The target is an HTH arsR-type domain-containing protein from Desulfurococcaceae.

Target sequence: MAVDQHPLKEVTLKIRELGLCSAIPPIQDIDKTLHLPSESLENPLKLLRSVLEPTRFKILYLLHQSPLPTCVIAYILKQDRTLISHHLTKLMELNLVEVKRVKRFNIYSLTERGTTIVGKVLELFKEITHPPEV

Starting nanobody, numbered sequentially along its chain: QVQLQESGGGLVQAGGSLRLSCAVSGSIFRFSFKDWYRQAPGKQRELVASLTLTGTAKYADSVKGRFTITRDNAKNTVYLQMNSLKPEDTAVYYCHAFGLTIGDYIEPKHYWGQGTQVTVSS

Predicted structure:
Amino acid sequence: MAVDQHPLKEVTLKIRELGLCSAIPPIQDIDKTLHLPSESLENPLKLLRSVLEPTRFKILYLLHQSPLPTCVIAYILKQDRTLISHHLTKLMELNLVEVKRVKRFNIYSLTERGTTIVGKVLELFKEITHPPEV
Amino acid sequence: QVQLQESGGGLVQAGGSLRLSCAVSGSIFRFSFKDWYRQAPGKQRELVASLTLTGTAKYADSVKGRFTITRDNAKNTVYLQMNSLKPEDTAVYYCHAFGLTIGDYIEPKHYWGQGTQVTVSS
Repeated sequence: MAVDQHPLKEVTLKIRELGLCSAIPPIQDIDKTLHLPSESLENPLKLLRSVLEPTRFKILYLLHQSPLPTCVIAYILKQDRTLISHHLTKLMELNLVEVKRVKRFNIYSLTERGTTIVGKVLELFKEITHPPEV
Repeated sequence: QVQLQESGGGLVQAGGSLRLSCAVSGSIFRFSFKDWYRQAPGKQRELVASLTLTGTAKYADSVKGRFTITRDNAKNTVYLQMNSLKPEDTAVYYCHAFGLTIGDYIEPKHYWGQGTQVTVSS
């Protein structure tokens, strides 16, 4: 945890010692300490990368609208059933999708977590695609 | 074709109430965000109220406790109930919907109504 703190005074001294900048960089507040998480962000970032994979997000978006069997998802997305099943398995491993046997069909749906995450990603898309105010 | 049509605007005295309605084309109503924005003369358009896909409402601080966003899925209509109106609420109010289309690509779509004038006199 202490390794993750970077006092700018100490950093700029080290940069000068090592010759990493051709001149003293203009630091707005030299007394500031920068903080970097000591623990990896890999797990949250891995989740986001998985959700934002185009095929997986399309699956999540369809399931947000209705529970569906694999064959219907594959038909709508024009994808091989084996590939769709692989994506569904990954989404279930992330606890975003669940499955229920109804007669001879496996019916997939969003979990509560999946519903929340799809909603948050859509909210983000809305913000990043909303035109700047004119 | 997606259409949004606002109604219910008008002139009201301070302290009064109005209810705005926005009829939304049924093809996108249940699977889109619904928002109300407003734009006063000379100001930027600002978010007033938002209704998430799960039905959670969010409000601008300036309207919290006074405005309520709701929906009626059977009528494909979003409402903005505005109580305790103030002169600074005077603006054109816009209904907005956001959703995705399904195709070869995921395409974000933003839809705007024509706006309805709300005027609050002191």

All structures and binding effects described here are predicted by computation, and none has been measured.

## Design 1: G99T

Put simply, G99T is predicted to make the nanobody hold the target more tightly. The starting sequence has no reliably modelled binding position, whereas Thr99, in the binder's CDR3 loop, now forms a hydrogen bond to target Tyr61. Threonine adds a hydroxyl group and restricts a backbone that glycine leaves flexible, and either effect could help settle the loop. This design becomes the parent sequence.

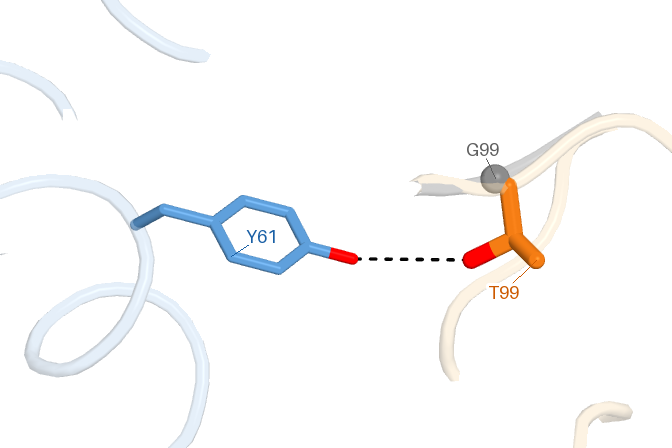
G99T beside target Tyr61, with the old residue in gray, the new side chain in orange and the target in blue. Here and below, any dashes link polar atoms that lie close in one sampled model; the text counts only contacts that most of the models share.

## Design 2: F31Y, F98S, I102V, Y105N

Predicted binding after F31Y, F98S, I102V and Y105N is far weaker. In the parent sequence, CDR1 Phe31 rests on target Gln65. In CDR3, Phe98 lies against target Phe125 and Lys126, Ile102 meets target Lys58 and Tyr61, and Tyr105 grazes target Lys58. The variant cannot be placed with confidence. Loss of nonpolar surface at binder positions 98 and 102 is a plausible cause, although neither mutation is tested alone. The parent sequence stands.

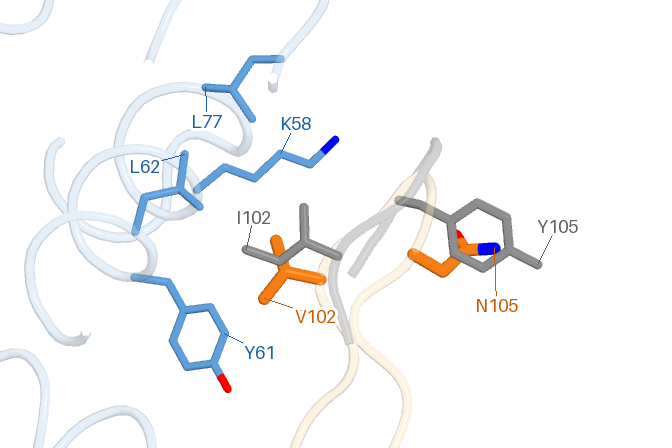
I102V and Y105N with target Lys58, Tyr61, Leu62 and Leu77.

## Design 3: L53N, L100N, I106L

What L53N, L100N and I106L do to modelled binding is reduce it sharply. Beforehand, CDR2 Leu53 contacts target His64, CDR3 Leu100 sits among target Phe57, Tyr61, Leu122 and Phe125, and CDR3 Ile106 leans on target Phe57 and Lys58. The Leu100 backbone also hydrogen-bonds to target Tyr61. Afterwards, no dependable complex emerges. Polar asparagine probably suits the hydrophobic patch poorly, though the other mutations may contribute. None is kept.

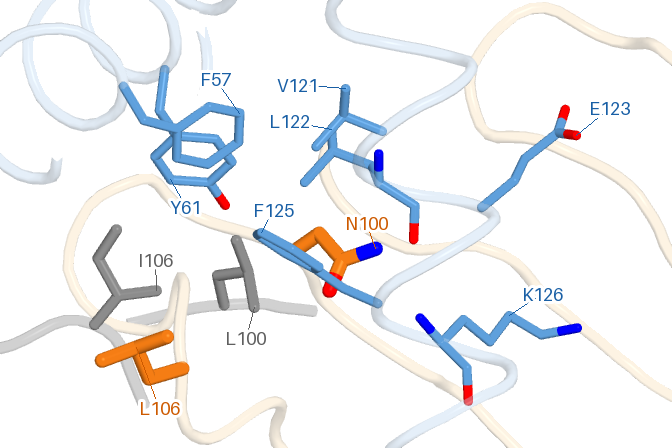
L100N and I106L laid onto the parent's pose, with target Phe57, Tyr61, Leu122, Phe125 and their neighbors.

## Design 4: L100R, D104E, I106L

When it comes to L100R, D104E and I106L, computed binding gets much worse. These CDR3 mutations again replace the well-packed Leu100 and Ile106, along with Asp104, which only brushes target Lys58, and the binder's position becomes uncertain. Arginine would bring a long, charged side chain into a nonpolar patch, a likely penalty. However, I106L is shared with the previous design and cannot be excluded as a cause. The parent sequence is unchanged.

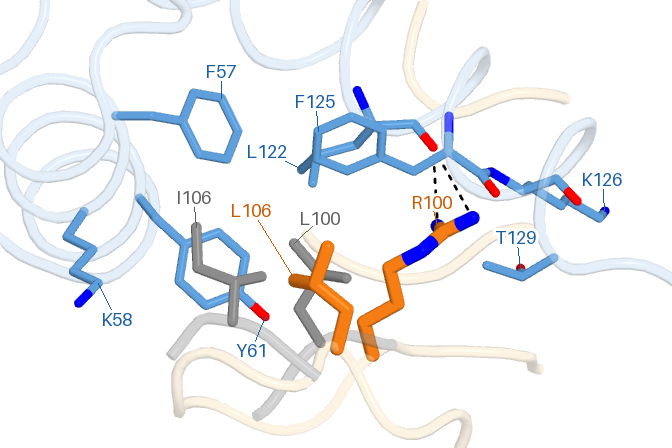
L100R and I106L with target residues including Phe57, Lys58, Tyr61, Leu122 and Phe125.

## Design 5: S32V

With S32V in place, binding is predicted to be stronger than for the parent sequence. CDR1 Ser32 has no consistent partner, whereas Val32 presses against target Tyr61 and Leu122. A small hydrophobic side chain appears to extend the binder's coverage of the patch that its Leu100 occupies. The design improves even though binder Phe31 leaves target Gln65 and binder Leu53 leaves target His64. S32V is carried forward.

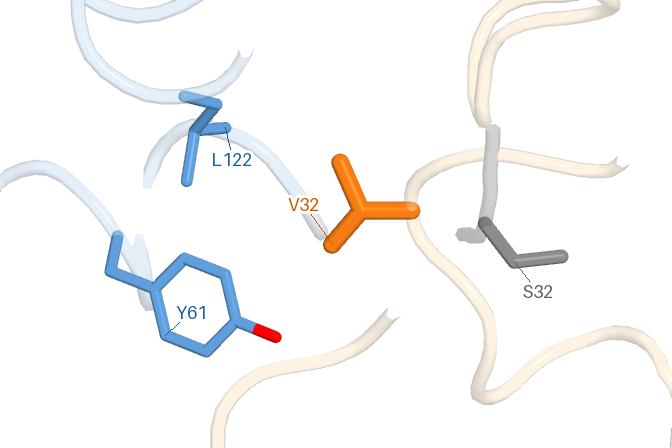
S32V with target Tyr61 and Leu122.

## Design 6: F29D, T54R, Y105P, P108A

Together, F29D, T54R, Y105P and P108A are expected to make the binder attach more tightly. CDR2 Thr54 scarcely reaches target His64, while the longer Arg54 hydrogen-bonds to its backbone and lies along target His64 and Thr115. Binder positions 29 and 105 make no lasting contact before or after, and CDR3 Ala108 keeps the contact that proline has with target Thr129. Arginine's reach is the most visible explanation, but its effect is not isolated. All four mutations enter the parent sequence.

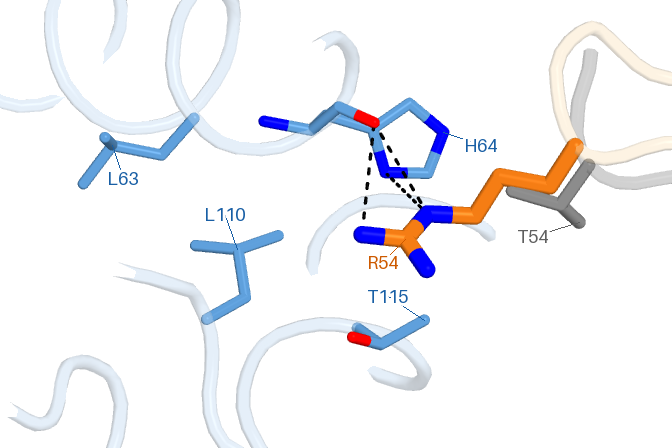
T54R with target Leu63, His64, Leu110 and Thr115.

## Design 7: S50D, K58N, H96K, A108S

Binding after S50D, K58N, H96K and A108S is computed to be much weaker. In the parent's CDR2, Lys58 forms a salt bridge with target Glu123 and Ser50 lightly touches target Lys126. In CDR3, His96 and Ala108 rest on target Lys126 and Thr129, respectively. The variant finds no convincing binding position. K58N removes a charge pair and H96K would put a positive charge beside target Lys126, so either could be responsible. The mutations are discarded.

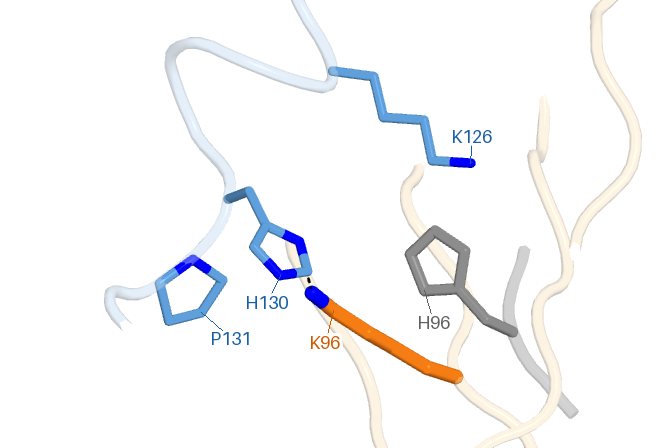
H96K with target Lys126, His130 and Pro131.

## Design 8: T52S

What T52S does to predicted binding, relative to the parent sequence, is essentially nothing. Neither threonine nor serine at this CDR2 position contacts the target consistently, so the lost methyl group seems to have little role at the interface. The parent sequence keeps Thr52.

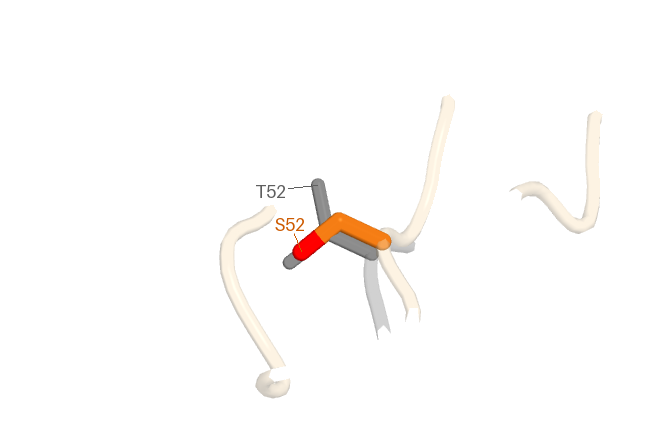
T52S, with no target residue close enough to be drawn.

## Design 9: T56N

As for T56N, modelled binding stays about where it was. This CDR2 position has no stable target contact with either polar side chain. Elsewhere, binder Gln44 gains a hydrogen bond and packing with target Glu133, which shows that a new contact in a model need not bring an overall gain. The mutation is not retained.

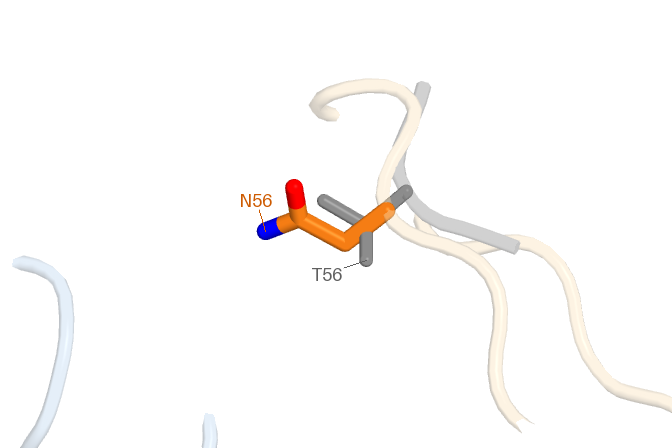
T56N, with no target residue near enough to appear.

## Design 10: A57T

With A57T in place, expected binding is about the same as for the parent sequence. Binder Ala57, also in CDR2, does not steadily engage the target, and neither does the larger threonine, which presumably explains the lack of effect. Alanine remains.

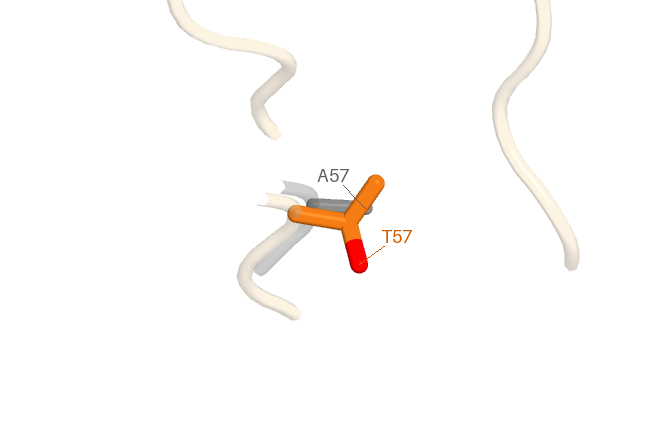
A57T, with no target residue within drawing range.

## Design 11: T52S, T101D, D104G

In short, T52S, T101D and D104G tighten predicted binding. None of the replaced residues has a steady target contact, and Ser52 and Asp101 gain none. The CDR3 backbone, however, now hydrogen-bonds to target Lys58 through Gly104 and Ile102 instead of Gly103. Binder Ile102 also reaches target Leu62, and binder Ser50 gains a hydrogen bond to target Lys126. Since T52S alone is neutral, the CDR3 mutations are the likelier source, perhaps because glycine lets the loop bend around target Lys58. All three are carried forward.

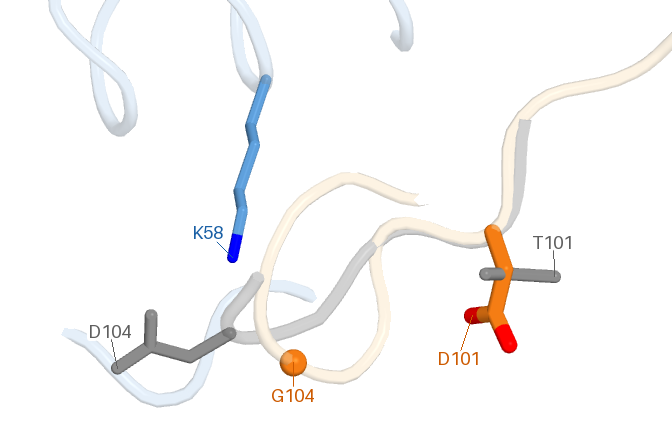
D104G and T101D with target Lys58.

## Design 12: D35F

Modelled binding after D35F is far weaker. CDR1 Asp35 forms a salt bridge with target Lys126, and phenylalanine can lie against that lysine but cannot balance its charge. The hydrogen bond from binder Ser50 and the packing of binder His96, both to the same lysine, also disappear. Because this mutation is made alone, it gives good grounds to infer that Asp35 anchors a polar site around target Lys126. The parent sequence retains it.

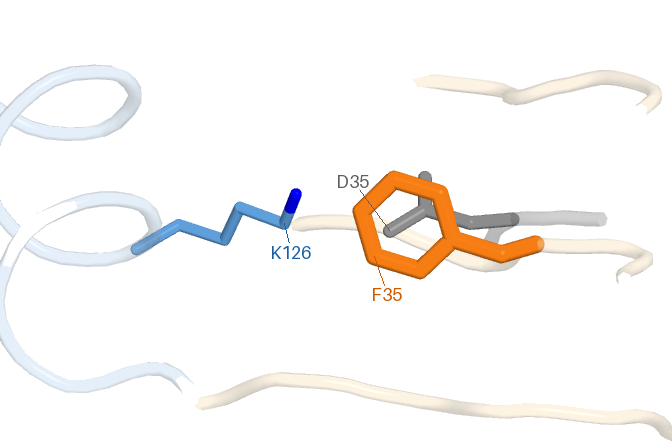
D35F with target Lys126.

## Design 13: F33L, D35I, G104K

The effect of F33L, D35I and G104K on computed binding is a large reduction. CDR1 Leu33 keeps the contacts of Phe33 with target Glu123 and Lys126 but misses target Leu122. Binder Ile35 replaces the salt bridge with simple packing, and binder Ser50 loses its hydrogen bond. In CDR3, Lys104 only skims target Lys58, the backbone bonds to that residue vanish, and Ile102 no longer rests on it.

New hydrogen bonds from binder Tyr37, Arg54 and the Leu100 backbone, to target Lys126, the Leu63 backbone and Tyr61 respectively, do not compensate. The missing aspartate fits the D35F result, and repulsion between binder Lys104 and target Lys58 may add to the cost. The design is set aside.

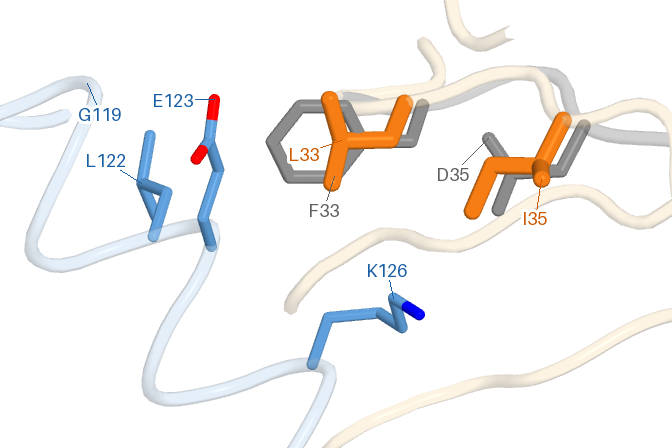
F33L and D35I with target Gly119, Leu122, Glu123 and Lys126.

## Design 14: D35P, L53Y, L100V

In the case of D35P, L53Y and L100V, predicted binding gets much worse. The parent's Asp35 pairs with target Lys126, its Leu53 now rests on target Gln65, and its Leu100 fills the hydrophobic patch. The variant has no trustworthy placement. Proline removes the charge and may distort the backbone, while valine has less reach than leucine, but these effects cannot be separated from that of the bulkier Tyr53. No mutation is adopted.

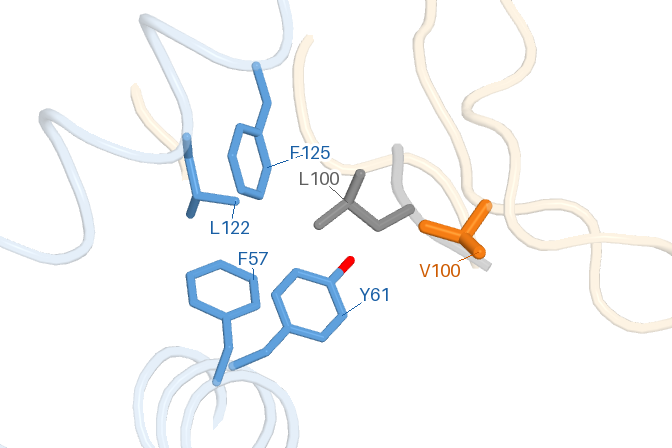
L100V laid onto the parent's pose, with target Phe57, Tyr61, Leu122 and Phe125.

## Design 15: R54G, L100I, I106L, H110F

With R54G, L100I, I106L and H110F in place, binding is predicted to be far weaker than for the parent sequence. There, CDR3 His110 nestles against target Lys126, Thr129 and His130, and hydrogen-bonds to both the backbone and side chain of Thr129. The variant yields no well-defined complex. A phenylalanine ring cannot make those bonds, glycine removes the Arg54 side chain that engages target His64 and Thr115, and altered branching at binder positions 100 and 106 may disturb the fit against target Phe57. Any of these could matter, and the parent sequence stands.

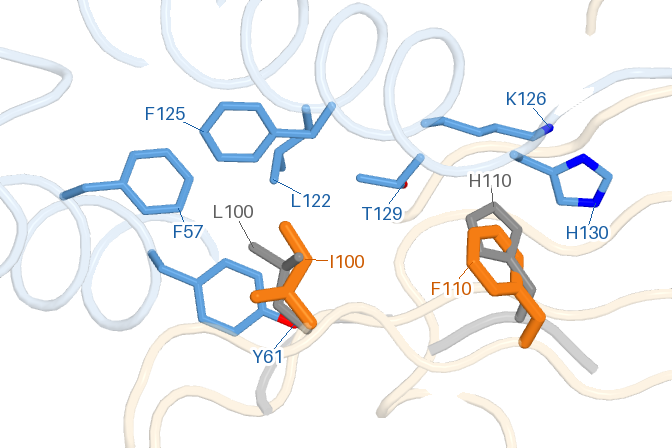
H110F and L100I with target Phe57, Tyr61, Leu122, Phe125, Lys126, Thr129 and His130.

## The resulting nanobody

The best sequence overall is design 11, which carries F29D, S32V, T52S, T54R, G99T, T101D, D104G, Y105P and P108A. It is predicted to bind far better than the starting nanobody, although its interface is modelled with only moderate confidence.

Final sequence: QVQLQESGGGLVQAGGSLRLSCAVSGSIDRFVFKDWYRQAPGKQRELVASLSLRGTAKYADSVKGRFTITRDNAKNTVYLQMNSLKPEDTAVYYCHAFTLDIGGPIEAKHYWGQGTQVTVSS

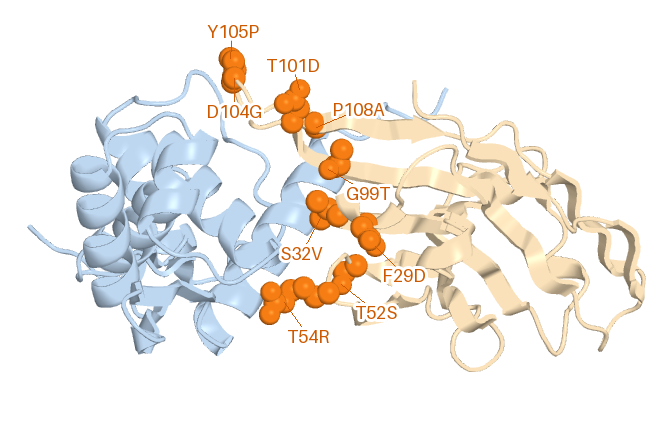
The final complex, with the target in pale blue, the binder in pale orange and the side chains that differ from the start as orange spheres.

## What the target asks of a binder

The predictions favor nonpolar side chains over the helical patch formed by target Phe57, Tyr61, Leu122 and Phe125. Binder Leu100 spans it, supported by Val32, Phe33, Phe98, Ile102 and Ile106, while Thr99 hydrogen-bonds to target Tyr61. Valine at 32 and threonine at 99 each help as single mutations. Every design that replaces Leu100 fares much worse, even with valine or isoleucine, although other mutations always accompany the change.

Around this patch, the models favor complementary charges and hydrogen bonds. The clearest case is binder Asp35 opposite target Lys126, flanked by binder Ser50 and His96. Combined mutations give less direct support for binder Lys58 opposite target Glu123, a long donor such as Arg54 at target His64, a polar ring such as His110 at target Thr129, and a flexible Gly104 offering its backbone to target Lys58. Framework Tyr37 and Trp112 on target His130, and Gln39 at target Glu133, complete the interface but are untested.

Small substitutions at binder positions 52, 56 and 57 make little predicted difference. The predictions argue against replacing Asp35 with a hydrophobic residue and, more tentatively, against putting polar or charged side chains in place of the hydrophobic CDR3 contacts or adding positive charge beside target Lys58 and Lys126.